# Side-chain swaps in a minibinder against an SMI1/KNR4 family protein

The target is an SMI1/KNR4 family protein from Actinomycetes.

Target sequence: MALDDDLVARIARAVTTYGAGRPIPPDELAARLAPLGLTPDPDLADFAARWGGCFVGVAVHLWDHAGLLGRETCLEMTTWARETHGAVIDGLVIADDGAGNPIWIAADGPVRMLDHDSGRVDALAPDFRTFVAENVHDWQD

Starting binder sequence: FNGVIVINVLPFKSSTPENPLFNRESTLIVKEGGEIVMRELAKTIKADDAREAAEKMLDLAAPDYRAVGKHVRQAGKMVTFSFKLEPKN

Predicted complex (target, then binder):
């Protein structure tokens, strides 16, 4: 099941503030992830099709993403993280925490981060939609 | 929109109860000249806990702003502070 209507509305508000990237069709997402041996997370696919890569409270790097994220793609980030940290990076790196700790959607679904200082892997969320839902900037003042 | 700062607070691996050190990474997003820009700042900060570390990082990264909203999330040992900002003037 893709992102629910309430979460879509919350993400859309953040996108209004921070900007969208180019929407990425599901077939394009699958084709670009296949050389990495990855199948797109269904919730990421829905997010990508609607807003592309963007910042909504957490960064979601794709390609042709919102300018706020700079030019580095999830493809480059995943390649670098695998080369640097090895097989512990078992999914698609979509961001870092601002200090080079990669954050990825694991092949089995959870969003994880490697603390490169300690070598510890932390689960940040049980899945991508929860990761976004817990961090999306949809504040009501 | 005035700004937001996201501060990721993790204990540094060499931290001890007698010498607590926190690795702090922050992403400051502010509006400049009609455009939203992102800046990153990483510092190691001595603090007694994650809240103090985040407050010190806020003062360093965004000295011309005050916080008008706060969210705190913890996942494992990482504590993420998100502050909604407004100018002090």
């Amino acid at each position: 099941m893709a992102l629910d209507d309430d979460l879509v509305a919350r993400i859309a508000r953040a996108v209004t503030t921070y900007g969208a990237g180019r929407p990425i069709p599901p077939d394009e997402l699958a084709a670009r992830l296949a050389p990495l041996g990855l199948t797109p997370d269904p919730d990421l696919a829905d997010f990508a099709a609607r807003w592309g890569g963007c910042f909504v409270g957490v960064a979601v790097h794709l390609w042709d993403h919102a300018g706020l994220l700079g030019r580095e793609t999830c493809l480059e980030m995943t390649t670098w993280a695998r080369e640097t940290h090895g097989a512990v990076i078992d999914g698609l790196v979509i961001a870092d925490d601002g200090a080079g700790n990669p954050i990825w959607i694991a092949a089995d679904g959870p969003v994880r981060m490697l603390d490169h200082d300690s070598g510890r892997v932390d689960a940040l969320a049980p899945d991508f939609r929860t990761f976004v839902a817990e961090n999306v900037h949809d504040w009501q003042d | 929109f005035n700004g937001v700062i996201v501060i990721n607070v993790l204990p540094f691996k060499s931290s001890t109860p007698e010498n607590p050190l926190f690795n702090r990474e922050s992403t400051l997003i502010v509006k400049e000249g009609g455009e939203i820009v992102m800046r990153e700042l990483a510092k190691t900060i001595k603090a007694d806990d994650a809240r103090e570390a985040a407050e010190k990082m806020l003062d360093l990264a965004a000295p011309d702003y005050r916080a008008v909203g706060k969210h705190v999330r913890q996942a494992g040992k990482m504590v993420t502070f998100s502050f909604k900002l407004e100018p002090k003037n």

All structures and binding changes described here are computed predictions, not measurements.

## E25->G

Carrying E25->G, the binder is predicted to attach to the target more firmly. The glutamate, in the binder's second strand, lies against target loop residues D97 and G98, which glycine only grazes. Elsewhere, binder A42 meets target A99, and binder R73 trades a hydrogen bond to the backbone of target E134 for a salt bridge with its side chain and a hydrogen bond to the backbone of target L124. Removing bulk and negative charge beside an aspartate may let the surfaces settle together. This variant becomes the parent, the design on which subsequent swaps are made and judged.

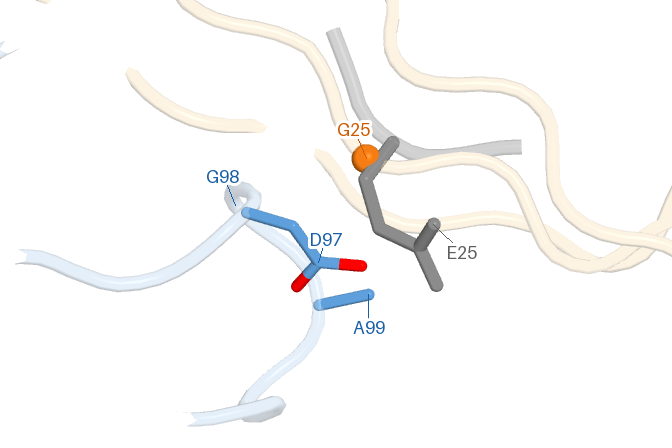
E25->G beside target D97, G98 and A99, with the old side chain in gray, the new in orange and target residues in blue. In every panel, a dashed line is a polar contact in that particular model; the text goes by what most predictions agree on, which may be fewer bonds.

## V37->K

Put simply, V37->K leaves the modelled binder sticking about as before. The third-strand valine has no stable target contact, and lysine only brushes target L68, so the position appears peripheral. The parent is retained.

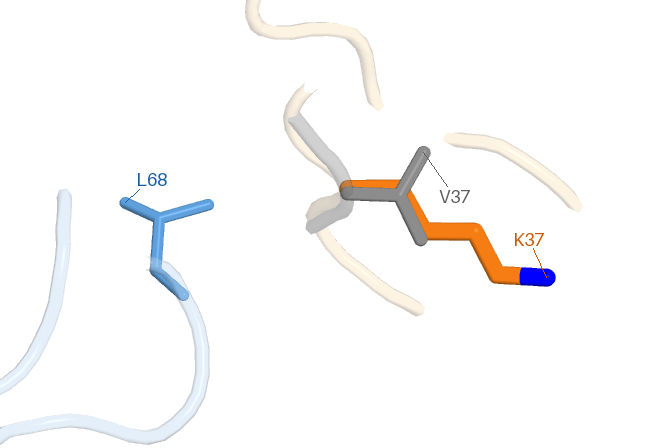
V37->K with target L68.

## F12->K

In the F12->K variant, the binder's predicted hold is essentially unchanged. The loop phenylalanine rests against target D117, whereas lysine forms a salt bridge with it. The charge pair may simply compensate for the lost aromatic packing. The parent keeps F12.

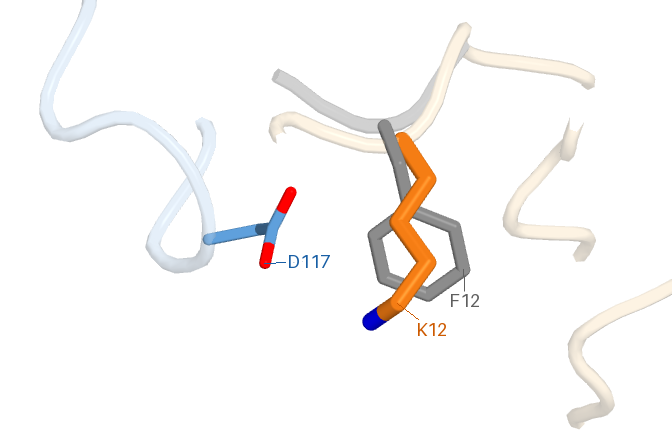
F12->K with target D117.

## F12->H/S82->Y

As a variant of the parent, F12->H/S82->Y is predicted to be a far weaker binder. In the parent, F12 contacts target D117, and S82, in the fifth strand, contacts target W139. The variant cannot be placed reliably on the target. Tyrosine might crowd the tryptophan, or histidine might serve the loop poorly, but the effects cannot be separated. Neither swap is kept.

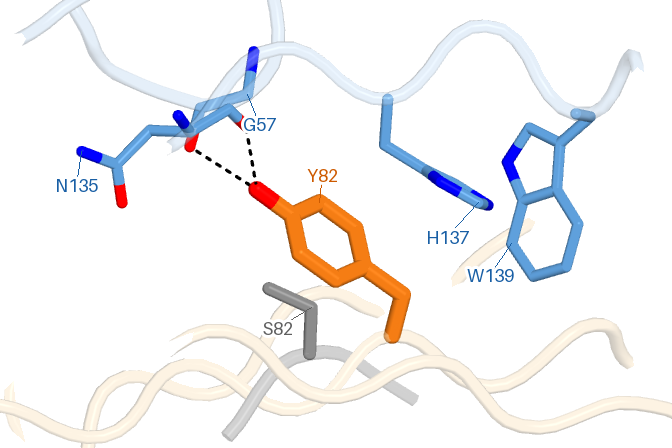
S82->Y with target G57, N135, H137 and W139.

## F83->I

With F83->I, the binder is expected to attach with about equal firmness. Both hydrophobic side chains make only marginal contact with target W139, suggesting that the interface does not need a ring at this fifth-strand position. The parent stands.

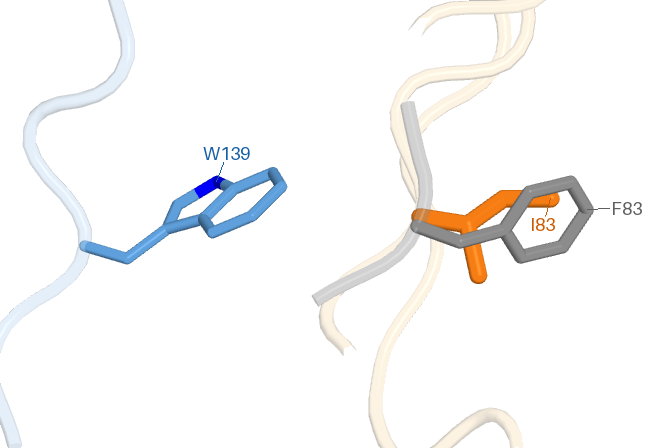
F83->I with target W139.

## L41->F

L41->F makes little difference to how tightly the binder is predicted to stick. Leucine and phenylalanine alike only skim target G98 from the third strand, so the ring finds no additional packing. The swap is set aside.

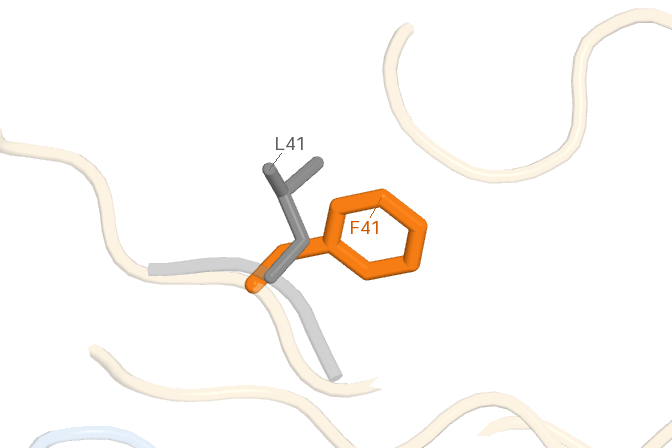
L41->F, with no target residue near enough to draw.

## S82->T

In the S82->T variant, the computed hold on the target is weaker. Serine sits against target W139, while threonine contacts both W139 and target H137. Its added methyl group may crowd a site better suited to a small residue, so more contact need not mean a better fit. The parent keeps serine.

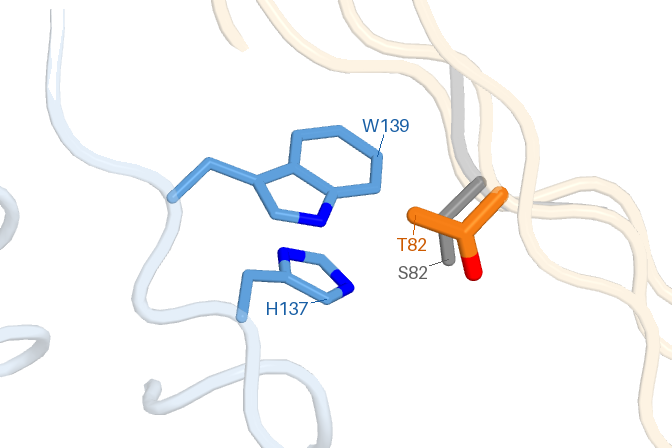
S82->T with target H137 and W139.

## K70->I

Relative to the parent, K70->I is a weaker binder in the prediction. The fourth-strand lysine has no persistent target contact, and isoleucine scarcely reaches target W139. However, binder R73 loses its salt bridge with target E134 and its hydrogen bond to the backbone of target L124, which suggests an indirect cost. Lysine stays.

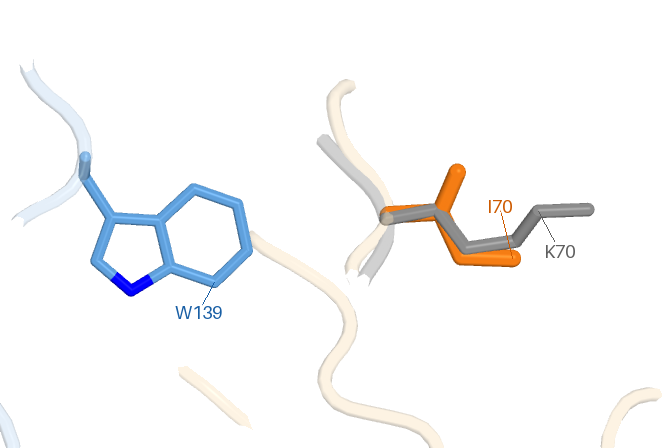
K70->I with target W139, the old binder superimposed on the new pose.

## V4->L

Carrying V4->L, the binder is expected to attach less firmly. The first-strand valine nestles among target Y18, H137 and W139. Leucine keeps the latter two contacts but exchanges Y18 for target F55. This aromatic cluster seems to fit the shorter, β-branched valine, which is also well suited to a strand. The parent is unchanged.

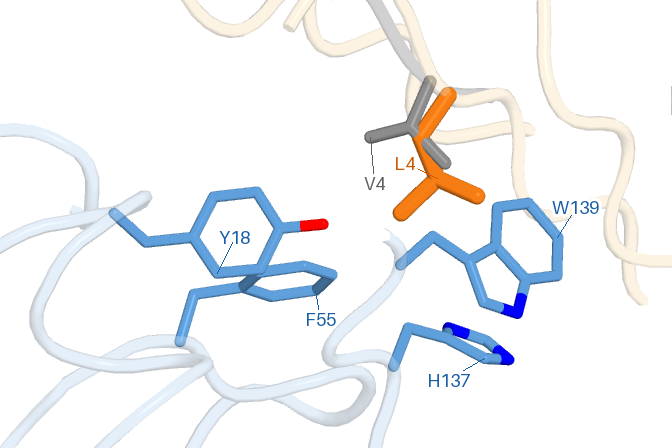
V4->L with target Y18, F55, H137 and W139.

## G25->L/R73->Y

G25->L/R73->Y is predicted to make the binder stick far less tightly. In the parent, G25 lightly touches target D97, G98 and A99, while fourth-strand R73 bonds with target E134 and the backbone of target L124. No dependable bound arrangement emerges for the variant. Renewed bulk at position 25, loss of the arginine's charge, or both could be responsible. Both swaps are dropped.

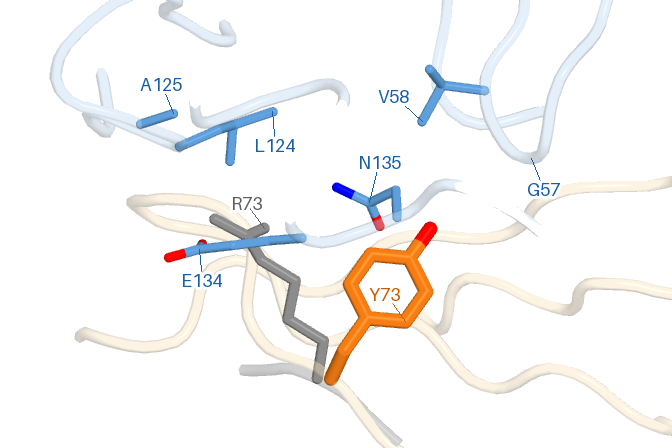
R73->Y superimposed on the parent's pose, with target residues including L124, E134 and N135.

## F12->A

In the F12->A variant, the predicted hold is far weaker. Phenylalanine lies against target D117, but the alanine variant's placement is too uncertain to assign contacts. Since lysine is tolerated here, the position probably needs a side chain long enough to reach D117 or support the binder's loop. Alanine is not adopted.

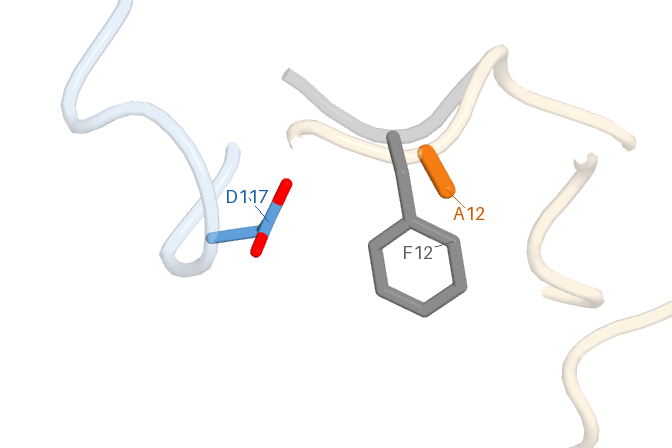
F12->A superimposed on the parent's pose, with target D117.

## K84->G

As a variant of the parent, K84->G is computed to be about equally effective. The fifth-strand lysine lies along target W139 and forms a salt bridge with target D141, whereas glycine retains only a glancing contact with W139. A charge pair at the end of the target chain may be too exposed or mobile to contribute much. The parent keeps K84.

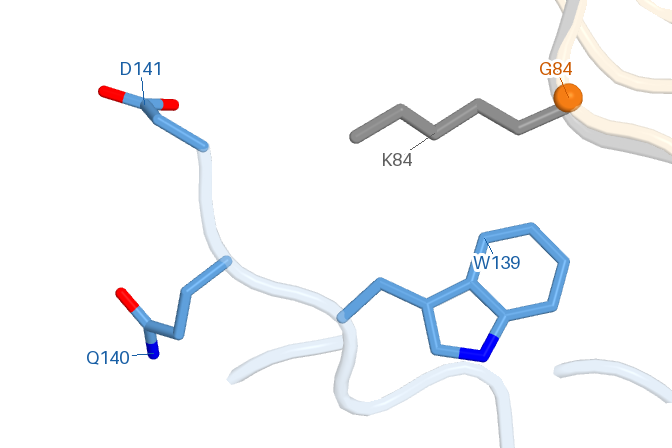
K84->G with target W139, Q140 and D141.

## A75->L

Bearing A75->L, the binder is predicted to attach with similar firmness. The fourth-strand alanine contacts target L124, while leucine contacts target V58 and I103. Both sets of contacts are hydrophobic, but the binder's pose changes, so this does not show that leucine fits the original site. Alanine is retained.

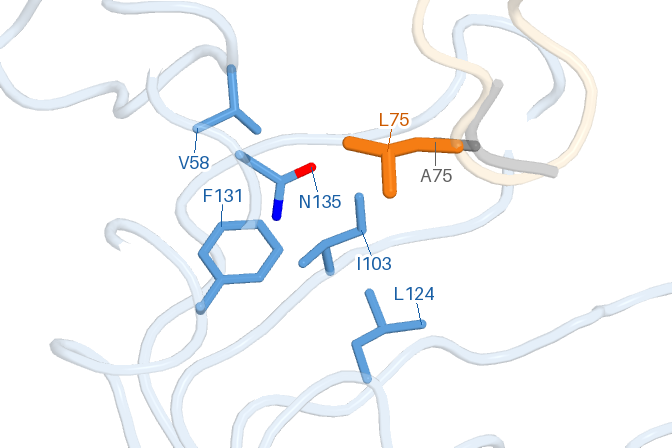
A75->L with target residues including V58, I103 and L124, the old binder superimposed on the new pose.

## F12->K/I36->L

Together, F12->K/I36->L make the modelled binder stick more tightly. Lysine again replaces packing against target D117 with a salt bridge. In the third strand, isoleucine only grazes target T17, Y18 and L68, whereas leucine settles against Y18. Binder N23 also gains a hydrogen bond to target D117, while binder R73 loses its bond to target L124. Because F12->K alone is neutral on the same parent, leucine's fit against the aromatic ring is the likelier cause, although it may depend on the lysine. This variant becomes the parent.

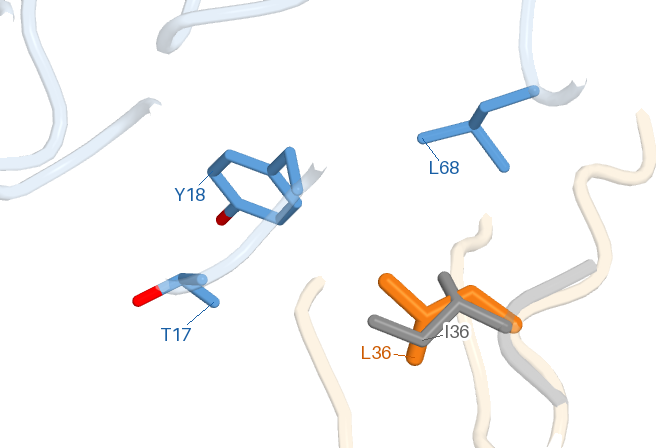
I36->L with target T17, Y18 and L68.

## R24->V

In the R24->V variant, the binder's predicted hold is far stronger. Both residues hardly touch target A99, so the local contacts do not explain the result. Elsewhere, binder R73 gains a hydrogen bond to the backbone of target E134, the backbone of binder K77 gains one to target D122, and binder K12 loses its salt bridge with target D117. Valine favors β-structure and may steady the second strand, adjusting how the sheet meets the target. The swap is carried into the parent.

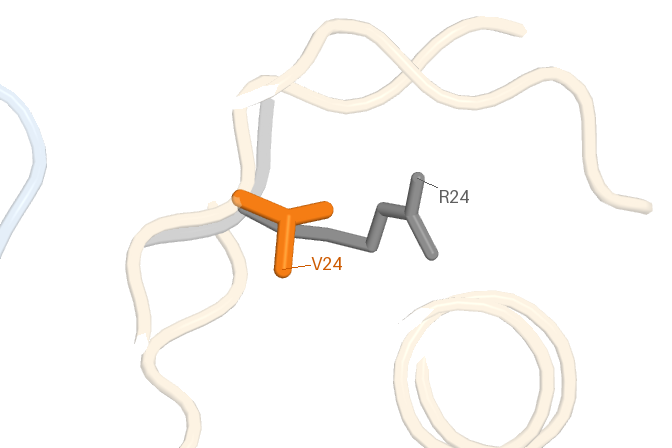
R24->V, with no target residue within drawing range.

## G69->L

Compared with this parent, G69->L is predicted to bind about equally well. The fourth-strand glycine brushes target W139, and leucine makes no lasting target contact. Binder K70 gains packing against W139 as binder V4 loses it, and binder R73 loses a hydrogen bond to target N135. These shifts may roughly cancel, and the parent stands.

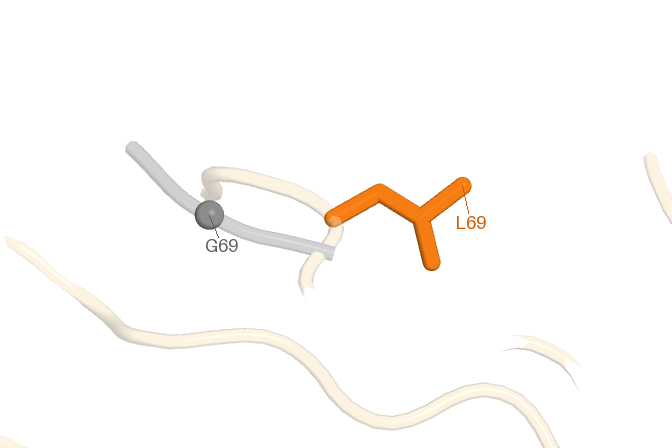
G69->L, with no target residue close enough to show.

## The resulting design and the target's preferences

The best design carries F12->K/R24->V/E25->G/I36->L. It has a confidently modelled interface and is predicted to bind far more strongly than the starting design.

Final binder sequence: FNGVIVINVLPKKSSTPENPLFNVGSTLIVKEGGELVMRELAKTIKADDAREAAEKMLDLAAPDYRAVGKHVRQAGKMVTFSFKLEPKN

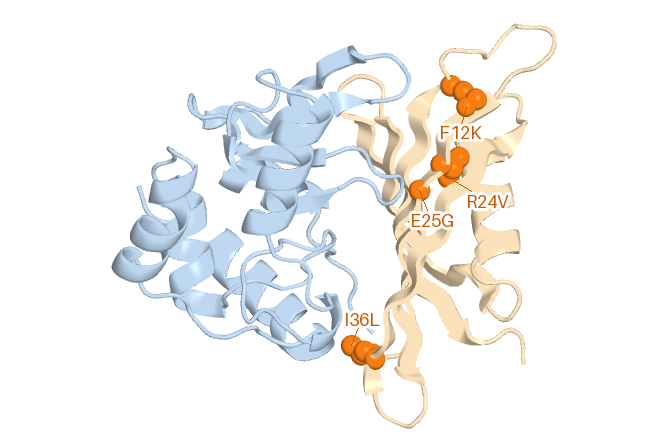
The final complex, with the target in pale blue, the binder in pale orange and side chains that differ from the start as orange spheres.

The predictions favor a sheet that covers the target's nonpolar patches with closely fitted hydrophobic side chains. Binder F1, V4, I29 and L36 gather around target Y18, and binder I29 and M38 cover target F55 and L68. Binder V4 also meets target H137 and W139, while binder L10, A75 and M78 share the patch formed by target M113 and L124.

Hydrogen bonds engage the target's acidic residues. Binder N8 bonds to the backbone of target D97, binder N23 and the K13 backbone to target D117, and the binder's K77 backbone to target D122. Binder R73 bonds to target N135 and the backbone of target E134. Most of these hydrophobic and polar positions are not varied alone, so their roles rest largely on modelled contacts.

Among the binder swaps compared, the predictions favor valine at 4 and 24, glycine at 25, serine at 82, and leucine at 36 alongside lysine at 12, where phenylalanine is also tolerated. They disfavor glutamate at 25 beside target D97, alanine at 12, isoleucine at 70, and added bulk at 4 or 82, next to target H137 and W139.